The target is the ribonuclease P protein component from Acidithiobacillaceae.

Target sequence: MTAKAQPHGFERRYRLRHKAEIRRTLSEGRKRSFPELACYVLANDRGFARLGLAVSRKVGNAVLRNRVKRRLREAFRQSPWRDQGKDLMVVAKPASAQGSYQTLSMRVDAVLRP

Starting nanobody (VHH), numbered sequentially along its chain: QVQLVESGGGLVQAGGSLRLSCAASGSGSGFDDSGWYRQAPGKQRELVAVIVENDYIMYADSVEGRSTISSDNAKNTVYLQLSSLKPEDTAVYYCNARSKRNRYSPDLEDYWGQGTQVTVSS

Predicted structure:
Amino acid sequence: MTAKAQPHGFERRYRLRHKAEIRRTLSEGRKRSFPELACYVLANDRGFARLGLAVSRKVGNAVLRNRVKRRLREAFRQSPWRDQGKDLMVVAKPASAQGSYQTLSMRVDAVLRP
Amino acid sequence: QVQLVESGGGLVQAGGSLRLSCAASGSGSGFDDSGWYRQAPGKQRELVAVIVENDYIMYADSVEGRSTISSDNAKNTVYLQLSSLKPEDTAVYYCNARSKRNRYSPDLEDYWGQGTQVTVSS
């Protein structure tokens, strides 16, 4: 019986983290702007979605920023559209710290949905 | 209607510096995103620097460490400072901005300037 790969390895494949890929998504991707989030979407050929996050200090202190990051990652994990071949870069706005999880989840679903 | 006008290009010796400006005018709201791109002869247009949401900045690897993008919201102007210029920086530099088509749409449109030539002599 072969042990399953660690959760960090699995989670990392769904992360948009290389600078060149982030730059490409921000520059070539389609942008949709909501009160809480600016979302940039670029098609990929991987057969699954990847998520990158930018949560700057204007969103709030480290506790608030980390909460926003956790909520966005969870919204992404729970999305029924994770199998879409889309690279998603999410730039959080200050309102994301005030928003509900449900609102953030609806935004993520809206941009991943075909 | 947004119009973008670049200035500050020209001929400069290798090792020199140059400051590009991009002034926005028109009836639209201000920029959501702005950036600089360049295109050398025979090559595809490439990103140089971008500011998204007036906060998050990314640079191309080729200019990181020797370029600075900034904005002056009061003047509706975006700047690109280039230093330690090299002959491979020779290109037409284009300003890009993204702004909402109208206040009711989440979708943004891209606007481009006509470009300004930068030529770096050896």

All structures and effects described here come from computation rather than experiment.

Round 1 makes two replacements in the starting binder, p.Tyr56Arg in CDR2 and p.Pro106Thr in CDR3. Probably, they leave it binding the target far less tightly. Tyr56 rests against the target's Leu26, Ala54 and Met89, whereas arginine only grazes Ala54. Thr106 keeps the backbone hydrogen bond to target Ser33 and adds a bond to Arg32, but the binder shifts. A charge on a hydrophobic patch is a plausible cause, although the replacements are not separated. The starting design remains the current lead.

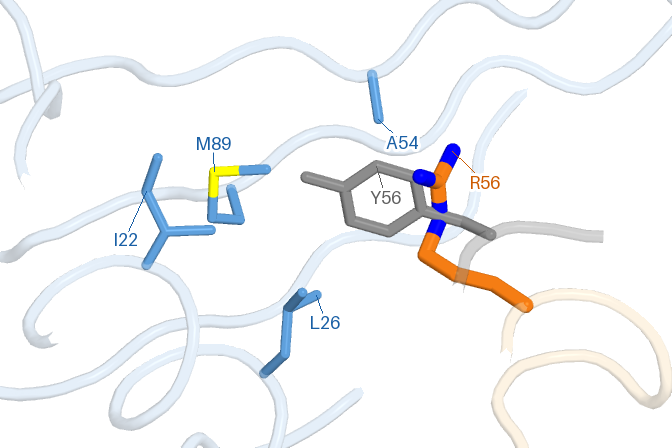
The p.Tyr56Arg site with target Ile22, Leu26, Ala54 and Met89; in close-ups the old side chain is gray, the new one orange and the target's residues blue. Here and below, any dashes link polar atoms that lie close in one sampled model; a bond that most other predictions lack is treated as absent in the text.

Round 2 assesses p.Asp55Ser in CDR2, and predicted binding is on par with that of the current lead. Serine gives up the aspartate's hydrogen bond to target Ser56 but still lies against Lys58, suggesting that this bond is dispensable. The replacement is not kept.

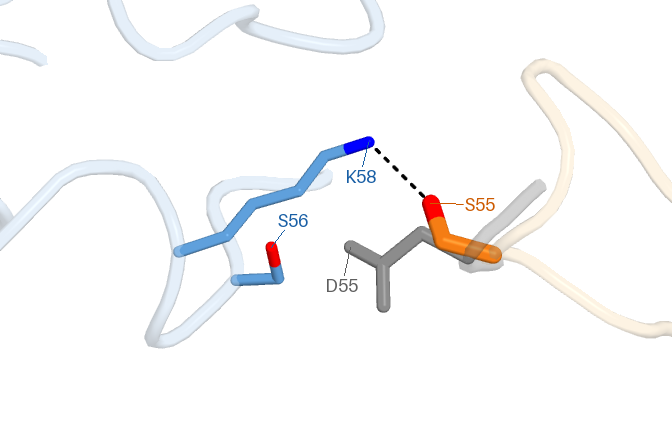
The p.Asp55Ser site with target Ser56 and Lys58.

Round 3 combines p.Asp32Leu, p.Asp33Asn, p.Glu53Pro and p.Pro106Leu. As a result, predicted affinity falls sharply. The binder's Asp33 (CDR1) and Glu53 (CDR2) both form salt bridges with target Lys31, and neither asparagine nor proline can supply that charge. This may explain the loss, but the variant has no reliably modelled placement from which to read new contacts. It is discarded.

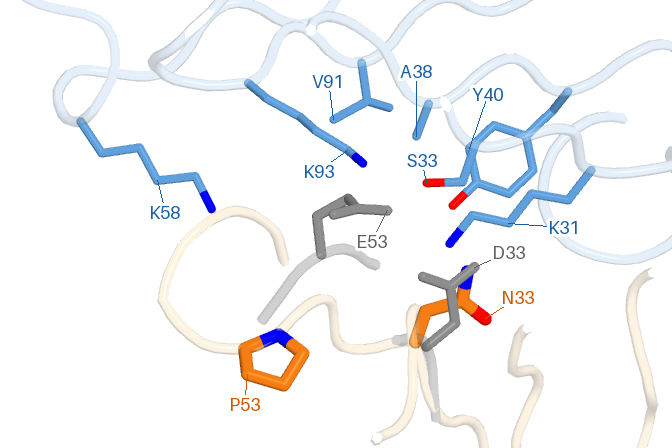
The p.Glu53Pro and p.Asp33Asn sites, overlaid on the earlier pose, with target residues including Lys31, Ala38 and Tyr40.

Round 4 introduces p.Asp33Glu, p.Tyr56His, p.Lys100Asp and p.Asp107Asn. The binder probably holds the target much less tightly. In the current lead, Lys100 and Asp107 of CDR3 make only glancing contact, so the longer acid at 33 and the more polar ring at 56 are likelier culprits. The model finds no dependable arrangement for this complex, and the lead stands.

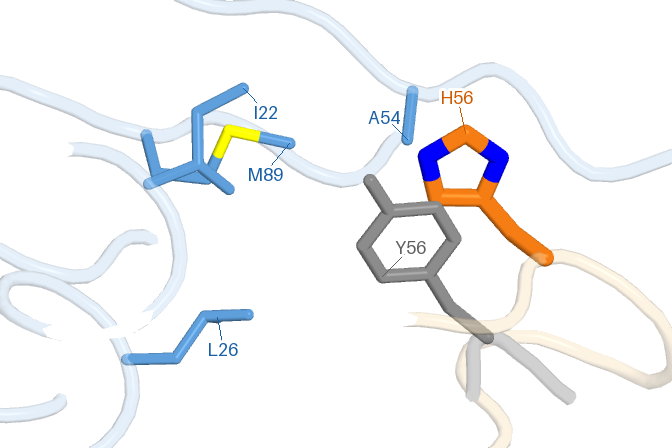
The p.Tyr56His site with target Ile22, Leu26, Ala54 and Met89.

Round 5 examines p.Val52Thr in CDR2, whose computed binding matches that of the current lead. Threonine has nearly the shape of valine and sits against target Tyr40 just as valine does. Nearby, the binder's Glu53 trades contact with target Val91 for Ser33 and Lys93. Shape appears to matter more here than the added hydroxyl. Valine is retained.

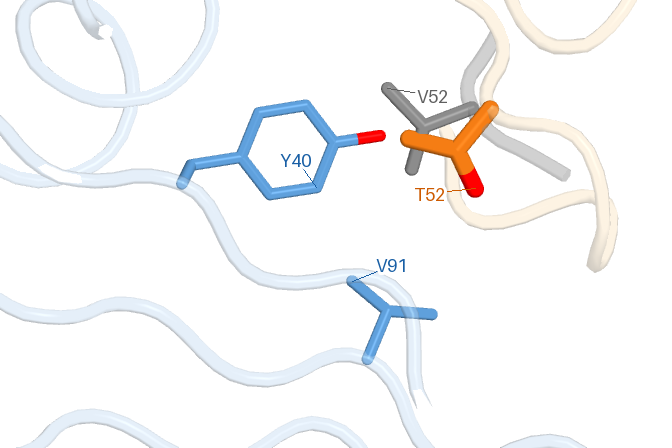
The p.Val52Thr site with target Tyr40 and Val91.

Round 6 pairs p.Asp33Gln with p.Val52Thr, and predicted affinity drops steeply. Asp33 bridges to target Lys31, hydrogen-bonds to Tyr40 and nestles against both. Glutamine turns to Leu26 instead, the binder moves, and Thr52 is left brushing Tyr40. Since p.Val52Thr is tolerated alone, the damage most likely comes from losing Asp33. Neither replacement is adopted.

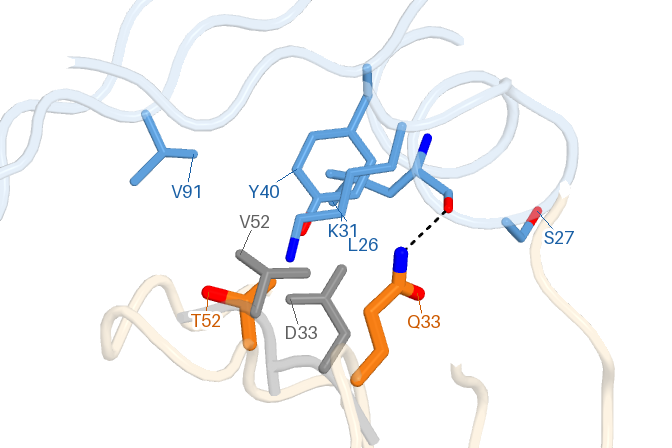
The p.Asp33Gln and p.Val52Thr sites with target Leu26, Ser27, Lys31, Tyr40 and Val91.

Round 7 brings together p.Val52Met and p.Tyr56Asp. They probably leave the binder attached far more weakly. Methionine contacts target Leu26 instead of Tyr40, while the short, charged Asp56 only skims Ala54 and Ser56 and leaves Leu26 and Met89 without the ring's contact. The binder's Asp33 also stops packing against Tyr40. Either replacement could be responsible, and the current lead is unchanged.

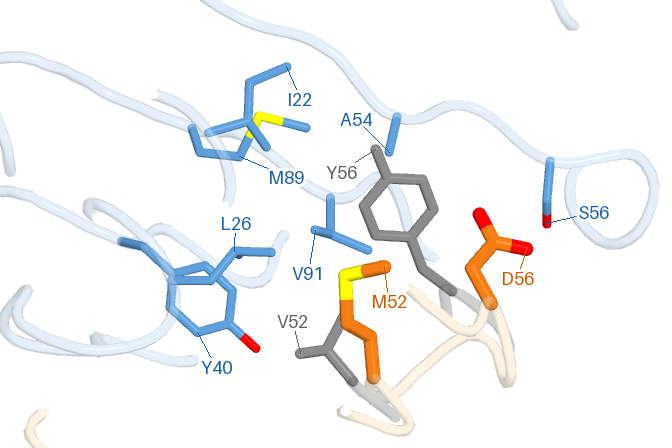
The p.Tyr56Asp and p.Val52Met sites with target residues including Leu26, Tyr40, Ala54 and Met89.

Round 8 assesses p.Val52Leu with p.Tyr59Asp, both in CDR2, and modelled binding is much weaker than that of the current lead. Leucine keeps target Tyr40 and reaches Leu26, which the binder's Tyr56 no longer contacts. Asp59 loses the backbone hydrogen bond that Tyr59 makes to target Arg23. Crowding at 52 or a disturbed backbone at 59 could account for this, and both replacements are dropped.

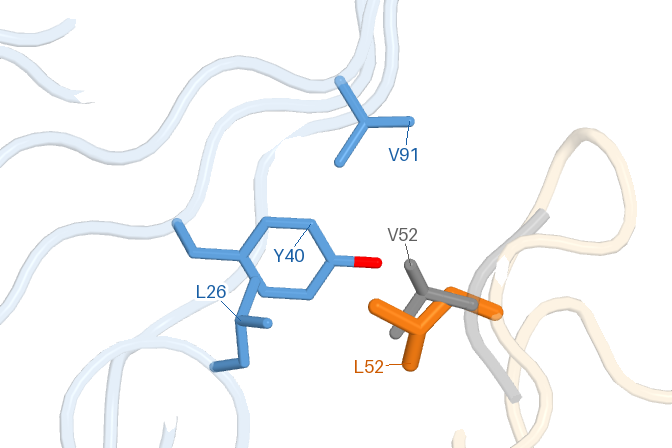
The p.Val52Leu site with target Leu26, Tyr40 and Val91.

Round 9 makes p.Met58Gln in CDR2, and predicted affinity holds. Methionine lies along a target helix, touching Lys19, Ile22, Arg23 and Leu26. Glutamine, neutral and similar in length, preserves the contacts with Ile22 and Arg23, which seems to suffice. The current lead keeps Met58.

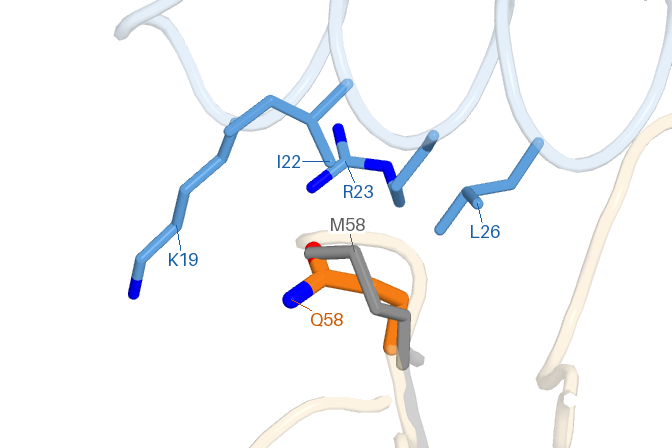
The p.Met58Gln site with target Lys19, Ile22, Arg23 and Leu26.

Round 10 combines p.Asp33Glu, p.Glu53Tyr, p.Asp107Glu and p.Leu108Ile. Probably, binding becomes far weaker. The binder's Asp33, Glu53 and Leu108 all engage target Lys31, so the replacements alter that residue's surroundings from several sides. With no trustworthy structure for the variant, the loss cannot be assigned to any one of them. The set is rejected.

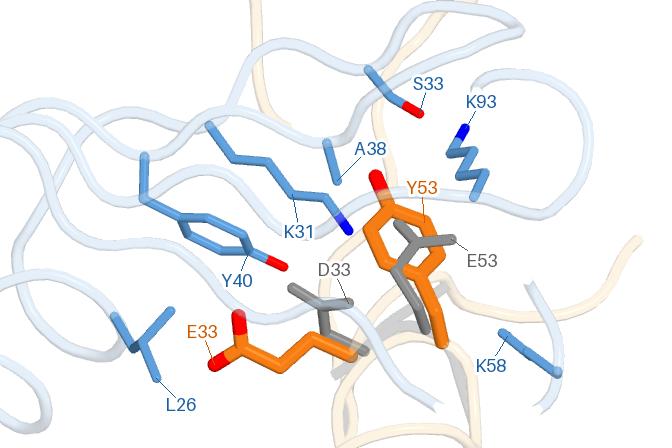
The p.Glu53Tyr and p.Asp33Glu sites, overlaid on the earlier pose, with target residues including Lys31, Ala38 and Tyr40.

Round 11 examines p.Met58Asp, whose predicted binding is weaker than that of the current lead. Aspartate forms salt bridges with target Lys19 and Arg23 but abandons methionine's packing along the helix. Exposed ion pairs compete with water, and these apparently do not repay the lost packing, part of which glutamine preserves. Met58 stays.

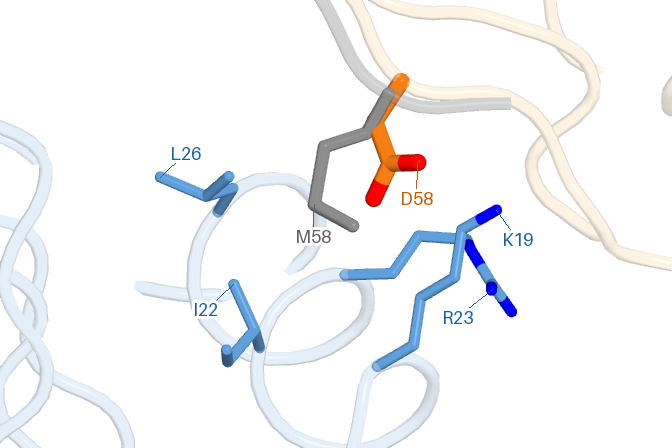
The p.Met58Asp site with target Lys19, Ile22, Arg23 and Leu26.

Round 12 makes p.Asp33Thr alone. As a result, computed affinity decreases greatly. Threonine makes only faint contact with target Leu26 and Tyr40, forfeiting both the Lys31 salt bridge and the Tyr40 hydrogen bond. The binder's framework Asp61 also loses its bridge to target Arg23. This isolates position 33 and suggests that its short carboxylate anchors the interface. The current lead keeps Asp33.

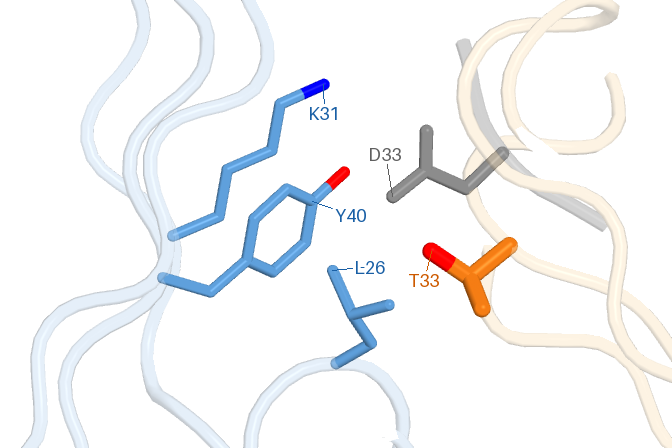
The p.Asp33Thr site with target Leu26, Lys31 and Tyr40.

Round 13 introduces p.Asp107Glu in CDR3, which probably leaves the binder holding the target more tightly. Aspartate hardly reaches target Lys31 and Arg32. Glutamate, one methylene longer, forms a salt bridge with Arg30 and leans on Arg32, while the binder's Glu53 exchanges its Lys31 bridge for contact with Lys93. The extra reach along this basic stretch is the likely benefit, one that the accompanying replacements may mask in round 10. This variant becomes the current lead.

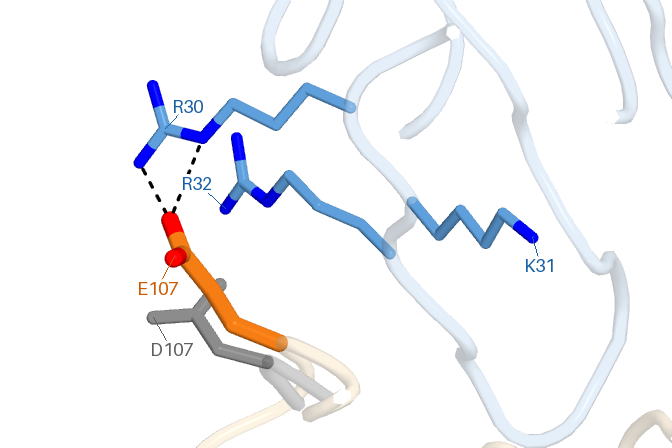
The p.Asp107Glu site with target Arg30, Lys31 and Arg32.

Round 14 assesses p.Tyr56Leu with p.Arg98Lys, and predicted binding is stronger than that of the current lead. Leucine only brushes target Leu26, giving up the ring's broader contact. In CDR3, Arg98 hydrogen-bonds to the backbone of target Leu26 and Ser27 but holds its positive charge near Lys31. Lysine loses those bonds and still touches Lys31, without the close approach of like charges, and the binder's Glu53 regains its Lys31 bridge. Reduced repulsion may contribute, though neither replacement is isolated here. Both are carried forward.

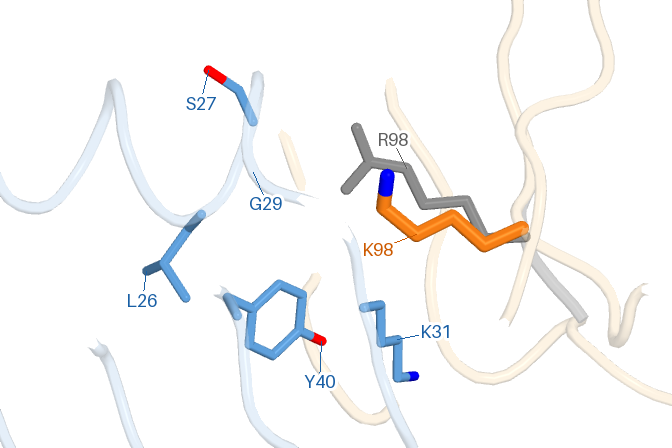
The p.Arg98Lys site with target Leu26, Ser27, Gly29, Lys31 and Tyr40.

Round 15 combines p.Asp32Glu, p.Met58Phe, p.Tyr104Arg and p.Pro106Val, and predicted affinity increases. In CDR1, Asp32 has no lasting contact, whereas glutamate bridges to target Lys31 and hydrogen-bonds to Ser33. Phe58 settles on target Leu26 in place of methionine's Ile22 and Arg23. Val106 preserves proline's packing against target Arg32 and Phe34 and its backbone bond to Ser33, while position 104 has no steady partner before or after. Glu32 and Phe58 offer plausible explanations, but the gain belongs to the set, and all four enter the current lead.

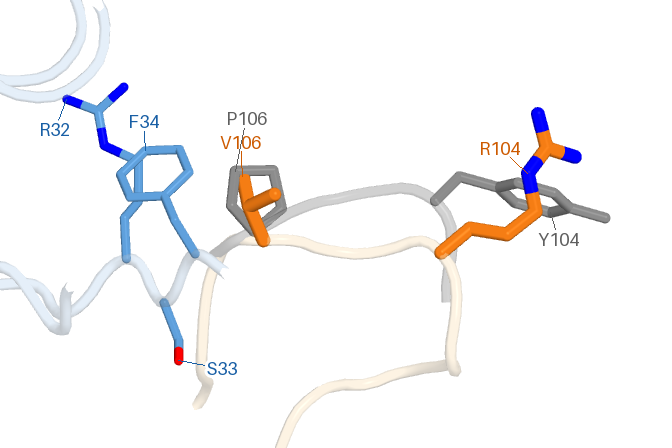
The p.Pro106Val and p.Tyr104Arg sites with target Arg32, Ser33 and Phe34.

Round 16 makes p.Asp55Thr, which probably loosens binding. Threonine stays against target Lys58 but loses the hydrogen bond to Ser56, and the binder's Leu56 moves from Ser56 to Val91. Serine loses the same bond without penalty in round 2, so that loss is an incomplete explanation. Threonine's branching or the altered neighbours may matter. Asp55 is retained.

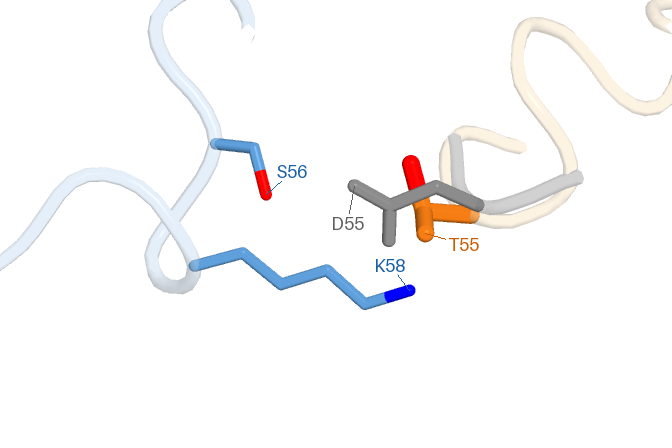
The p.Asp55Thr site with target Ser56 and Lys58.

Round 17 examines the reversion p.Leu56Tyr, whose modelled binding is weaker than that of the current lead. Leucine touches target Ser56, while tyrosine spreads over Ala54, Met89 and Val91. Elsewhere, the binder's Val106 loses target Arg32. The contacts do not readily explain the result, but the comparison shows that leucine is preferred in this background despite touching less of the target. Leu56 stays.

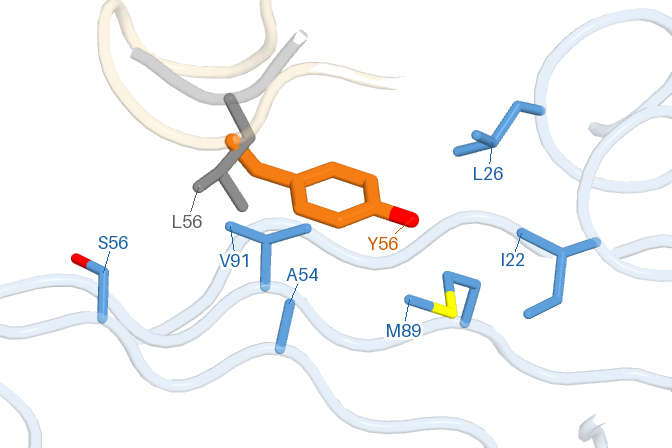
The p.Leu56Tyr site with target residues including Ala54, Ser56, Met89 and Val91.

Round 18 introduces p.Glu32Arg, p.Tyr59His, p.Lys98Arg and p.Leu108Gly. As a result, predicted affinity declines steeply. Arg32 of the binder reverses a charge paired with target Lys31, Arg98 restores a group that earlier crowded that lysine, and Gly108 removes a side chain lying against Lys31 and Ser33. His59 alters the residue whose backbone binds target Arg23. Any of these could contribute, but no convincing complex emerges to test the idea. The current lead stands.

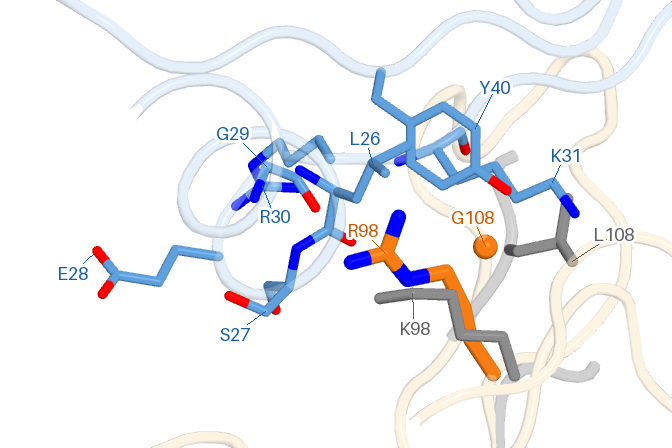
The p.Lys98Arg and p.Leu108Gly sites, overlaid on the earlier pose, with target Leu26 through Lys31 and Tyr40.

Round 19 pairs p.Glu53Asn with p.Val106Ile. Probably, the binder holds the target about as tightly as before. Asparagine replaces glutamate's salt bridges to target Lys31 and Lys93, and its contact with Ala38, with a hydrogen bond to Lys31. Isoleucine reproduces valine's contacts. The charge at 53 thus seems optional here, perhaps because the binder's Glu32 and Asp33 already pair with Lys31. Neither replacement is kept.

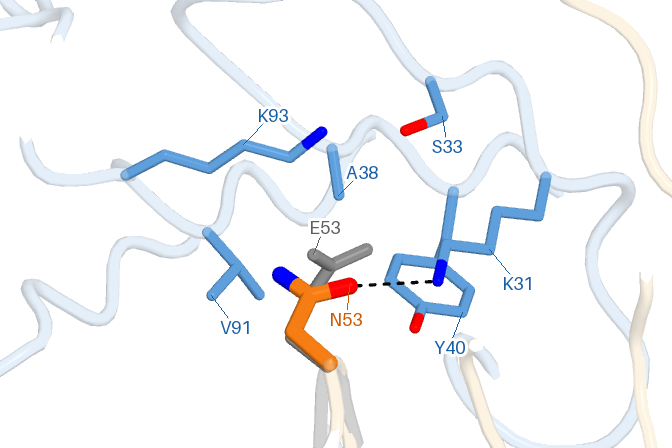
The p.Glu53Asn site with target residues including Lys31, Ala38 and Lys93.

The best design overall is the lead from round 15, carrying p.Asp32Glu, p.Tyr56Leu, p.Met58Phe, p.Arg98Lys, p.Tyr104Arg, p.Pro106Val and p.Asp107Glu. It is predicted to bind far better than the starting design, and its interface is modelled with confidence.

Final sequence: QVQLVESGGGLVQAGGSLRLSCAASGSGSGFEDSGWYRQAPGKQRELVAVIVENDLIFYADSVEGRSTISSDNAKNTVYLQLSSLKPEDTAVYYCNAKSKRNRRSVELEDYWGQGTQVTVSS

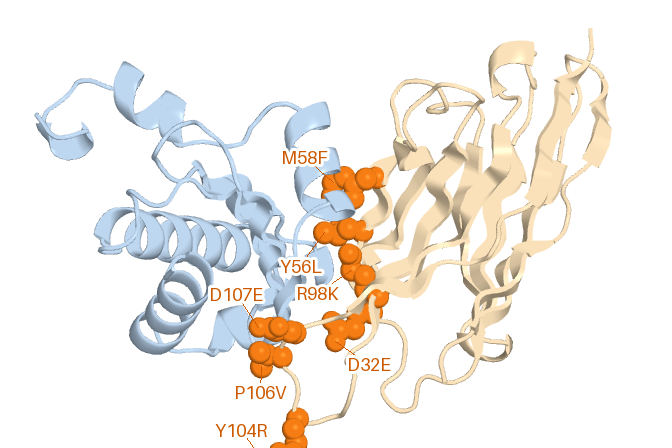
The whole final complex, with the target pale blue, the binder pale orange and side chains that differ from the start as orange spheres.

The predictions favor a binder organized around the target's Lys31 and its basic strand. Asp33 is the clearest requirement, pairing with target Lys31 and Tyr40; every variant that replaces it fares far worse. Glutamate is favored at binder position 107, beside target Arg32, and appears useful at 32, while 53 can be acidic or a neutral hydrogen-bonding residue. The binder's Val106 and Leu108 hold the strand through backbone bonds and hydrophobic packing, and isoleucine also fits at 106.

Around target Leu26, Tyr40 and the adjoining helix, the predictions favor uncharged side chains: valine or threonine at binder position 52, leucine over tyrosine at 56, and a residue that packs at 58, such as phenylalanine, methionine or glutamine. The binder's Tyr59 backbone and Asp61 secure target Arg23, and Asp55 meets Ser56 and Lys58.

The predictions argue against aspartate at binder position 58 and threonine at 55. Less certainly, because the evidence comes from combined replacements, they disfavor charge at 56, larger side chains at 52, and arginine at 32 or 98 near target Lys31. Although this target surface is basic, an added acid appears to help only where it reaches a partner without sacrificing useful packing.